Client: The target is bacterial large ribosomal subunit protein uL5: MSKLKTYYQETIVPKLKEQFGYTNIHQVPKVTKVVINRGLGEASQNAKALESSLSELAVITGQKPVVTRAKKAIAGFKIRQGMPVGAMVTLRSDKMYAFLERLINLSLPRIRDFRGISPKSFDGRGNYSLGVKEQLIFPEIEYDSIDQIRGFDISIITTANTDEEGRALLKEMGMPFRDK

The starting minibinder is: DIFEKLFEAFKEGDKGEFAKLLHKEYPENFPAKDVNKDGVPLFPDEARALMATLWRFMRDKKEELEKQQ

Computed backbone of the complex, before any changes:
């Protein structure tokens, strides 16, 4: 069990229960999954970029990613039906907590000129979205092994009913929100 | 032109309008059963990832246009 999962169960749950006045422990919000996505504008024309992205996601997460494809054409973006548009991996349980622990404690602090993550990037139901610009913030990635600097989009999916509850959950887990 | 509307929503930083436009114009790529309090679609995981991808494409386009100036 990761240190973050233990910390959530032993420290965060009681804090959130008191903070929001929950009467039932099952009301306390938790993270259910983390989705990591890399969009590739020319995935169909650059098999190396797609292959590198699949390899990098696998190394970062410890789980095999999938190729994402458009279900229908998106004409303004020159995307055809069935065309690869990127790579994605969904993390749950222990791999999810391990990834979050590394993201919060190791990767986010390595962002150049880091001033905190936005407290506003919630979807109205307590789910959070974060963009990172460089895969090099992840310690699993070696500078000499990359073909190009590329970022990721990270979605943190929770059981929270409101953004306030979701924000409180992620803040207690250590997410470095900026004040504005 | 839908692309121009999406680009304008991106330039305003309006992810809610961006999501509404995507759901309206490309419902098979961006299905939603539910909306938040502001009427913004709540997308499933693959659609959420695709929206993030298209948002990044808009950022890349904006940066490219700025370099041409």
């Amino acid at each position: 069990m990761s240190k973050l999962k233990t910390y959530y169960q032993e420290t965060i749950v009681p804090k959130l229960k008191e903070q929001f006045g929950y009467t039932n422990i099952h009301q306390v919000p938790k993270v259910t999954k983390v989705v990591i996505n890399r969009g590739l504008g020319e995935a169909s024309q650059n098999a190396k970029a797609l292959e590198s992205s699949l390899s990098e996601l696998a190394v970062i997460t410890g789980q095999k990613p999938v190729v994402t494809r458009a279900k229908k054409a998106i004409a303004g973006f020159k995307i055809r039906q069935g065309m690869p548009v990127g790579a994605m991996v969904t993390l749950r349980s222990d791999k999810m907590y391990a990834f979050l622990e590394r993201l919060i404690n190791l990767s986010l602090p390595r962002i150049r000129d880091f001033r905190g993550i936005s407290p506003k990037s919630f979807d109205g139901r307590g789910n959070y979205s974060l963009g990172v610009k460089e895969q090099l913030i992840f310690p699993e990635i070696e500078y000499d092994s990359i073909d190009q600097i590329r970022g990721f989009d990270i979605s943190i999916i929770t059981t929270a009913n409101t953004d306030e509850e979701g924000r409180a959950l992620l803040k207690e887990m250590g997410m470095p929100f900026r004040d504005k | 032109d839908i692309f121009e509307k999406l680009f304008e929503a991106f330039k305003e930083g309006d992810k809610g309008e961006f999501a509404k436009l995507l759901h309206k114009e490309y419902p098979e790529n961006f299905p939603a059963k539910d909306v938040n309090k502001d009427g913004v679609p709540l997308f499933p995981d693959e659609a959420r990832a695709l929206m993030a991808t298209l948002w990044r494409f808009m950022r890349d386009k904006k940066e490219e246009l700025e370099k041409q100036q």

Where does it sit?

Consultant: Binder helix 3 crosses a target sheet that includes V35, N37 and D153, and reaches the loop carrying I74 and F77. The binder's short strands meet the target's D123 to R125 loop. All structures and outcomes here are computed predictions, not measurements.

Client: The first candidate is L54F, in helix 3, where the leucine rests against target F77. What happens?

Consultant: Predicted binding is about the same, so the starting design remains the current lead. The ring also reaches target I74 and I79, but binder F57 loses target L40, perhaps offsetting the gain.

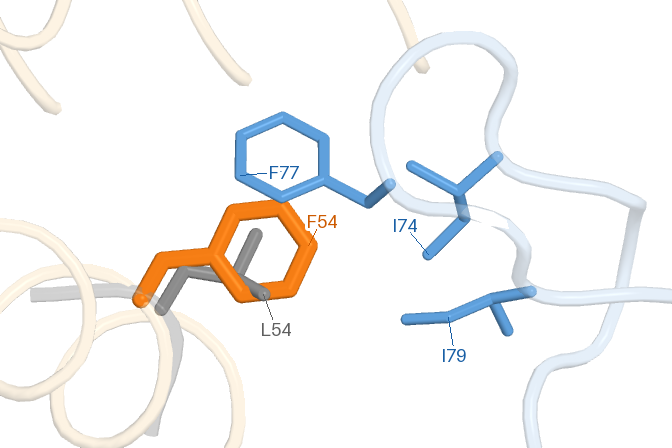
L54F beside target I74, F77 and I79, with the old side chain gray, the new one orange and target residues blue. Here and below, any dashes link polar atoms that lie close in one sampled model; the text counts only contacts that most of the models share.

Client: What about F30L? This binder loop residue only grazes target I74.

Consultant: The modelled interface holds level, and F30 stays. Leucine makes no lasting target contact, suggesting that the ring contributes little directly.

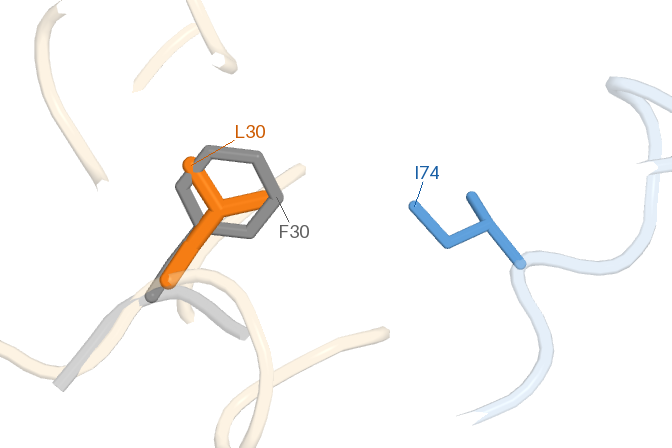
F30L near target I74.

Client: And A52L, where the helix 3 alanine lies against target D153?

Consultant: This is predicted to bind better and becomes the current lead. Leucine keeps that contact, while binder R48 gains target S155 but loses its salt bridge to target D123. A moderately larger side chain probably fills the space over the sheet better.

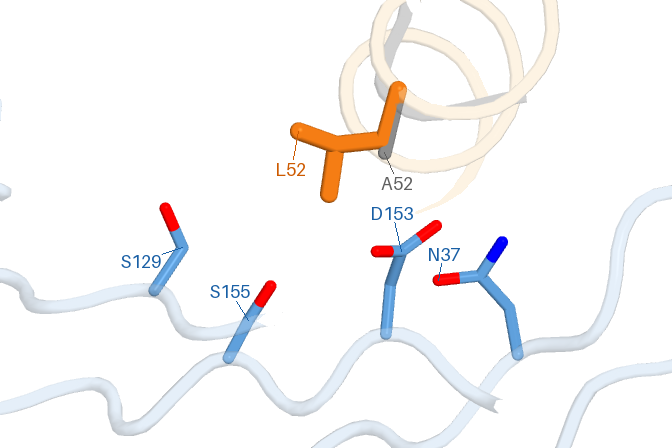
A52L with target N37, S129, D153 and S155.

Client: How do L42A and A49G fare together? Binder L42, in strand 2, touches target D123 and R125. Binder A49, in helix 3, sits against target N37 and hydrogen bonds to it through the backbone.

Consultant: The modelled interface improves, and both are carried forward. A42 only skims target R125, G49 keeps the backbone bond, and binder K15 now meets target D123 and S129. Smaller side chains may let the binder settle differently, though neither mutation can be credited alone.

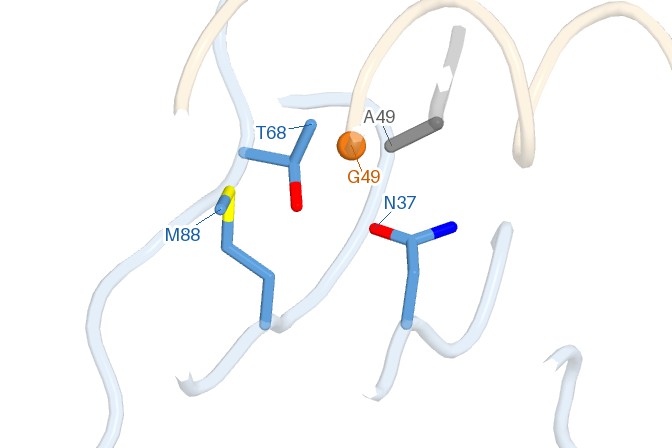
A49G with target N37, T68 and M88.

Client: Then K15I, in helix 2? The lysine touches target D123 and hydrogen bonds to target S129.

Consultant: It is computed to be favorable and joins the current lead. Isoleucine keeps the D123 contact without the hydrogen bond, and binder R48 regains its salt bridge to D123. Isoleucine's compact, branched shape may suit this spot while leaving the aspartate available to R48.

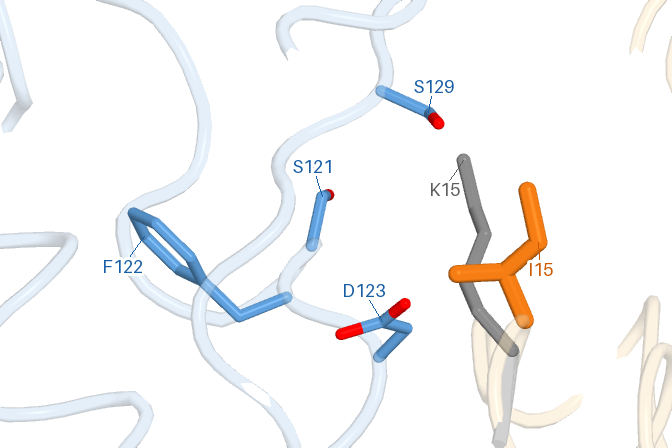
K15I with target S121, F122, D123 and S129.

Client: What does A42S do, given that the binder's alanine only skims target R125?

Consultant: It is predicted to bind worse, so alanine stays. Serine is just as peripheral, but the salt bridge from binder R48 to target D123 disappears. A hydroxyl here may unsettle the local packing.

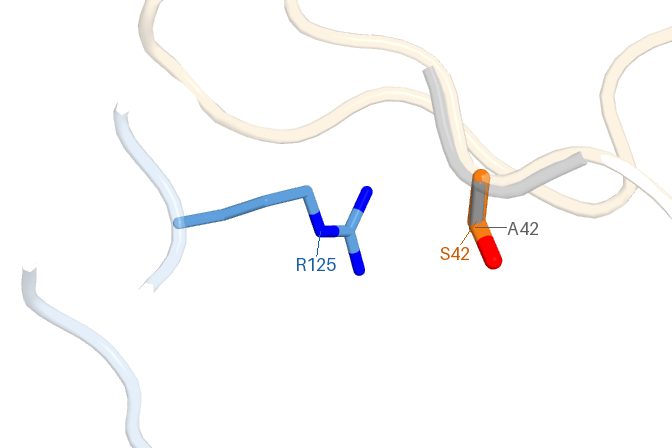
A42S near target R125.

Client: How about Y26L, at a binder loop tyrosine that leans on target I74?

Consultant: Predicted binding hardly moves, and the current lead stands. Leucine still reaches I74, although binder F3 loses target G76. This contact seems to need a nonpolar surface, but not necessarily a ring.

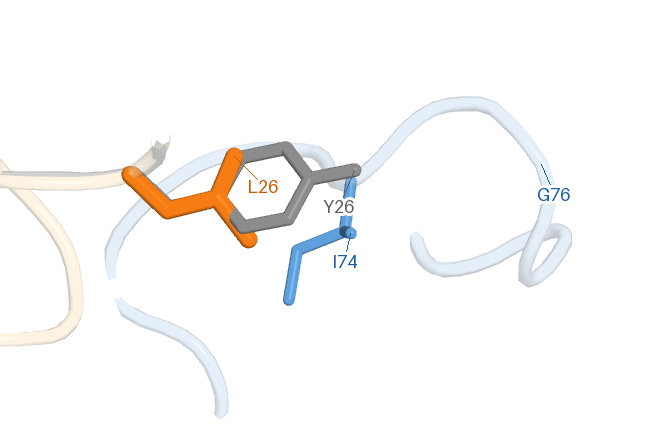
Y26L with target I74 and G76.

Client: Suppose Y26F comes with L52Y. Binder Y26 contacts target I74, and binder L52 contacts target N37 and D153.

Consultant: The modelled interface deteriorates sharply, and neither is kept. F26 retains I74. Y52 touches target S129 and D153 but leaves N37, and binder R48 loses target V35 and S155. Tyrosine may be too bulky over the sheet, but the pair does not isolate that effect.

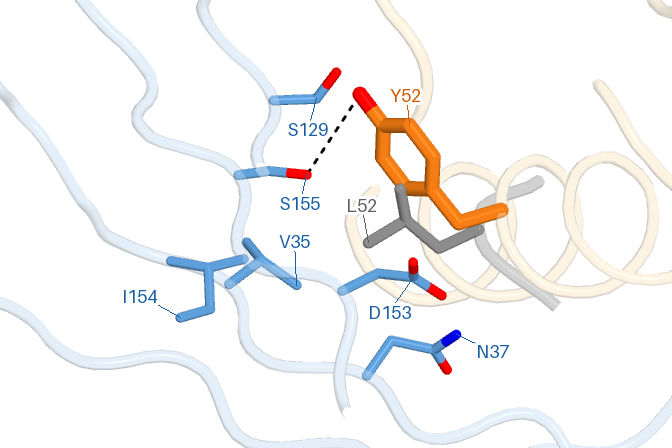
L52Y with target V35, N37, S129, D153, I154 and S155.

Client: And G16F? That helix 2 glycine makes only glancing contact with target D123.

Consultant: It is computed to be strongly unfavorable, so glycine remains. The ring meets target F122, D123 and G124, while binder I15 and V40 both lose D123. It probably wedges against the loop and displaces its neighbors.

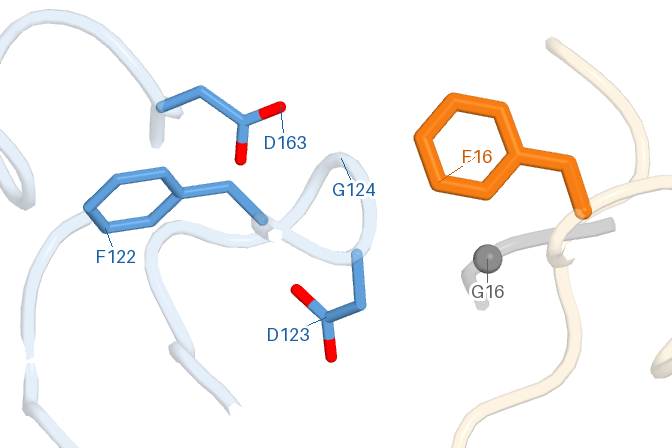
G16F with target F122, D123, G124 and D163.

Client: What happens with I15L, where the binder's isoleucine rests on target D123?

Consultant: Predicted binding is worse, and isoleucine is retained. Leucine touches the same residue and nothing else shifts, so the contacts do not explain it. Branching may matter as well as hydrophobicity.

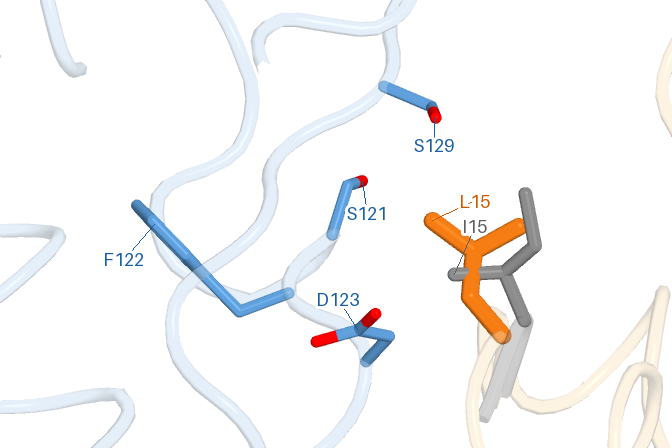
I15L with target S121, F122, D123 and S129.

Client: What about G13R with T53I? Binder G13, in a loop, grazes target K120. Binder T53, in helix 3, hydrogen bonds to target N37 and touches target G39 and V85.

Consultant: The pair is computed to be unfavorable and is dropped. R13 only brushes target K120 and S121. I53 keeps G39 and V85 but has no hydroxyl for N37, and binder D45 loses its salt bridge to target R92. The missing hydrogen bond is a plausible cause, though the arginine could contribute.

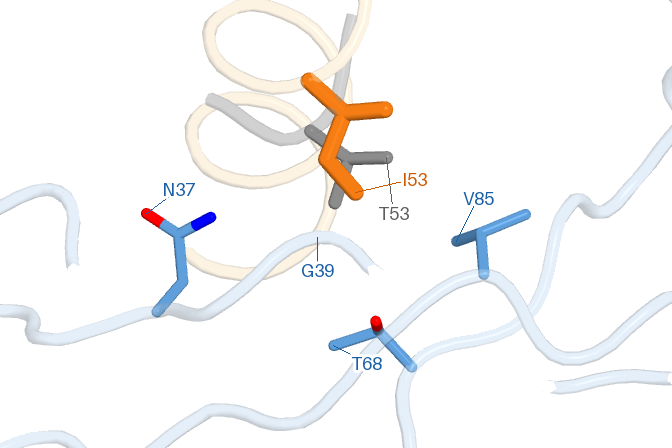
T53I with target N37, G39, T68 and V85.

Client: And K33D, in binder strand 1? That lysine has no persistent target contact.

Consultant: The change is computed to be neutral, leaving the current lead in place. Aspartate finds no steady partner either. Binder D34 gains a backbone hydrogen bond to target R125 while binder R48 loses its salt bridge to target D123, and these may cancel.

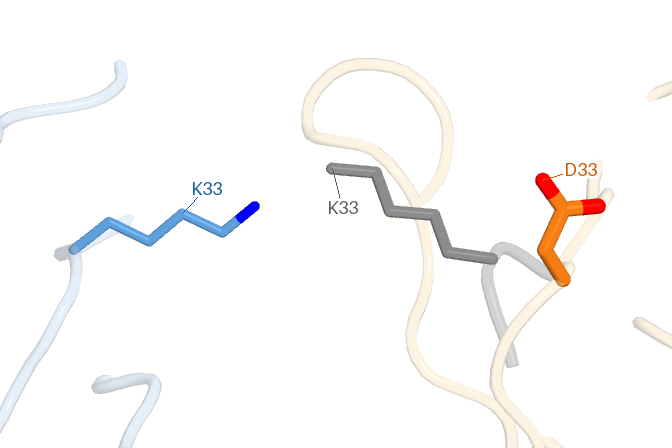
Binder K33D near the target's own K33.

Client: How does L54F behave in the current lead, where the leucine still contacts target F77?

Consultant: Again, predicted binding is essentially unchanged, and leucine stays. The ring adds target I74 and I79, and binder F57 again loses target L40. This patch appears to accept extra bulk without rewarding it.

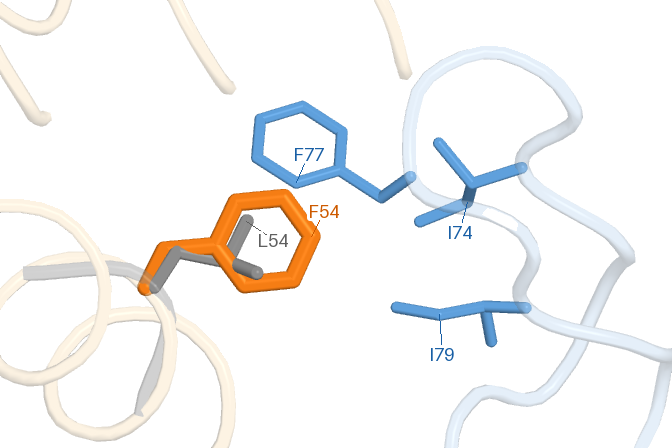
L54F with target I74, F77 and I79.

Client: What of F43N, at a binder loop residue that only brushes target K33?

Consultant: It is predicted to bind far worse and is discarded. The binder cannot be placed reliably, so there are no new contacts to interpret. The phenylalanine may support the binder's own fold, which a small polar side chain would do poorly.

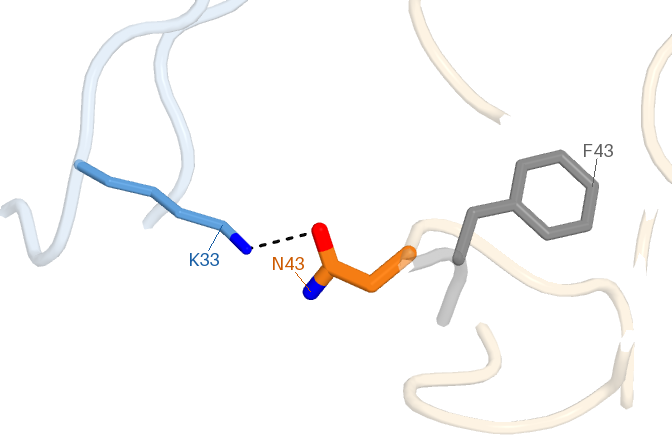
F43N near target K33.

Client: And G49M, where the binder's glycine hydrogen bonds through its backbone to target N37?

Consultant: The modelled interface deteriorates, so glycine is kept. Methionine lies against target N37 and M88, but the backbone bond goes, as do binder D45's contacts with target T90 and R92. A long side chain probably props the helix away from the sheet.

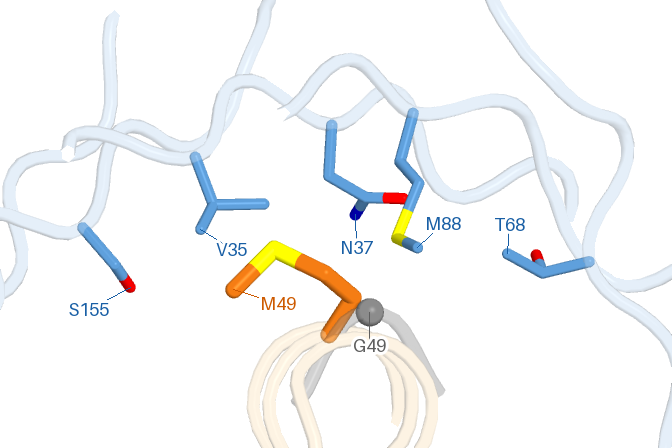
G49M with target V35, N37, T68, M88 and S155.

Client: How does Y26F fare with R48W? Binder Y26 touches target I74. Binder R48, in helix 3, touches target V35 and S155 and forms a salt bridge with target D123.

Consultant: The modelled interface is about as good as before, and neither is adopted. F26 keeps I74, while W48 spreads over target V35, N127, S155 and I157. Broader packing may compensate for the lost salt bridge. Seeing Y26F in a neutral pair also points toward L52Y as the earlier problem, without proving it.

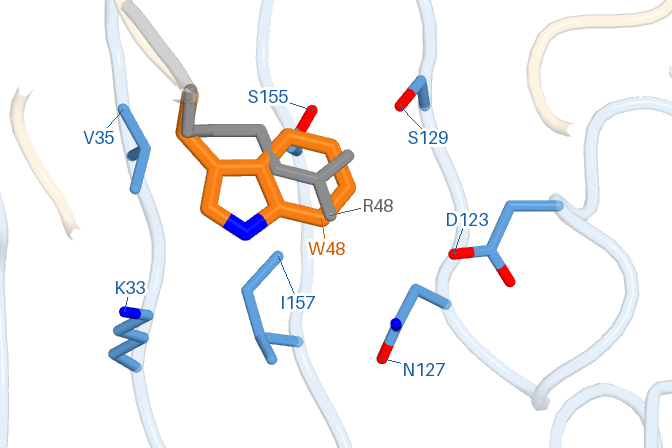
R48W with target K33, V35, D123, N127, S129, S155 and I157.

Client: What about P41I, in binder strand 2, where the proline makes slight contact with target R125?

Consultant: Predicted binding is much worse, and proline stays. Isoleucine has no stable target contact, and binder N36 loses its hydrogen bond to the backbone of target G124. Proline's rigidity may hold this segment in shape against the target loop.

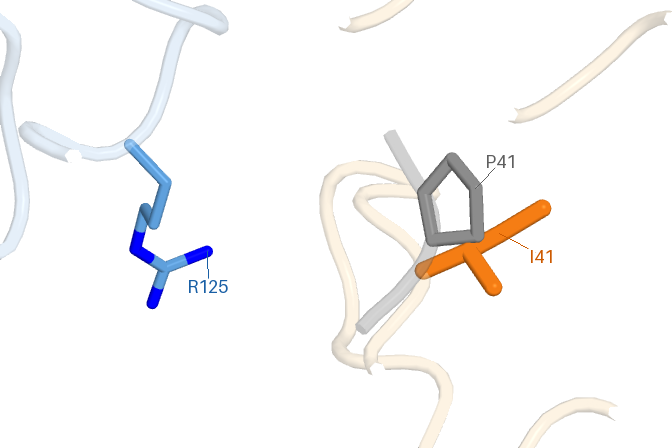
P41I near target R125.

Client: Which design is best overall?

Consultant: The one carrying K15I, L42A, A49G and A52L, which is predicted to bind far better than the start, with a confidently modelled interface: DIFEKLFEAFKEGDIGEFAKLLHKEYPENFPAKDVNKDGVPAFPDEARGLMLTLWRFMRDKKEELEKQQ

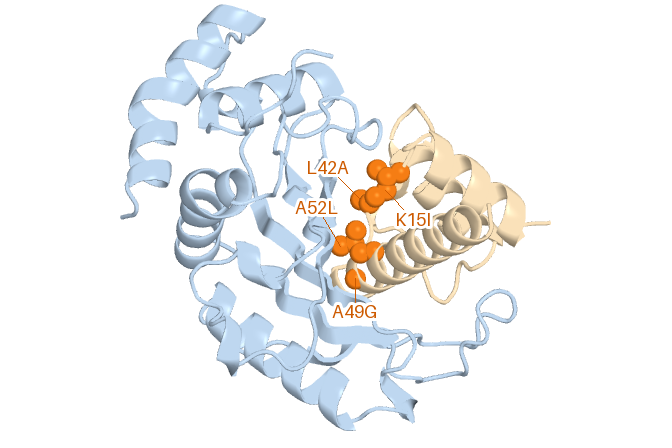
The final complex, with the target pale blue, the binder pale orange and side chains that differ from the start as orange spheres.

Client: So what does this target want from a binder?

Consultant: The predictions favor a helix lying close to the sheet. Binder G49 and T53 hydrogen bond to target N37, and L52 supplies a medium-sized nonpolar side chain beside it. Charges pair up around them, with binder D45 meeting target K33 and R92, and binder R56 and R59 meeting target D153.

Nonpolar binder side chains at 3, 6, 26, 54 and 58 cover target I74 and F77, with no predicted gain from enlarging 54. Near the target's D123 loop, the models favor binder I15, G16 and A42, and R48 for a salt bridge, though tryptophan at 48 appears tolerated.

They argue against bulk at binder 16 and 49, leucine at 15, serine at 42 and, less certainly, tyrosine at 52 or losing the hydroxyl at 53. They also favor keeping binder P41 and F43, which seem to matter despite having so little target contact.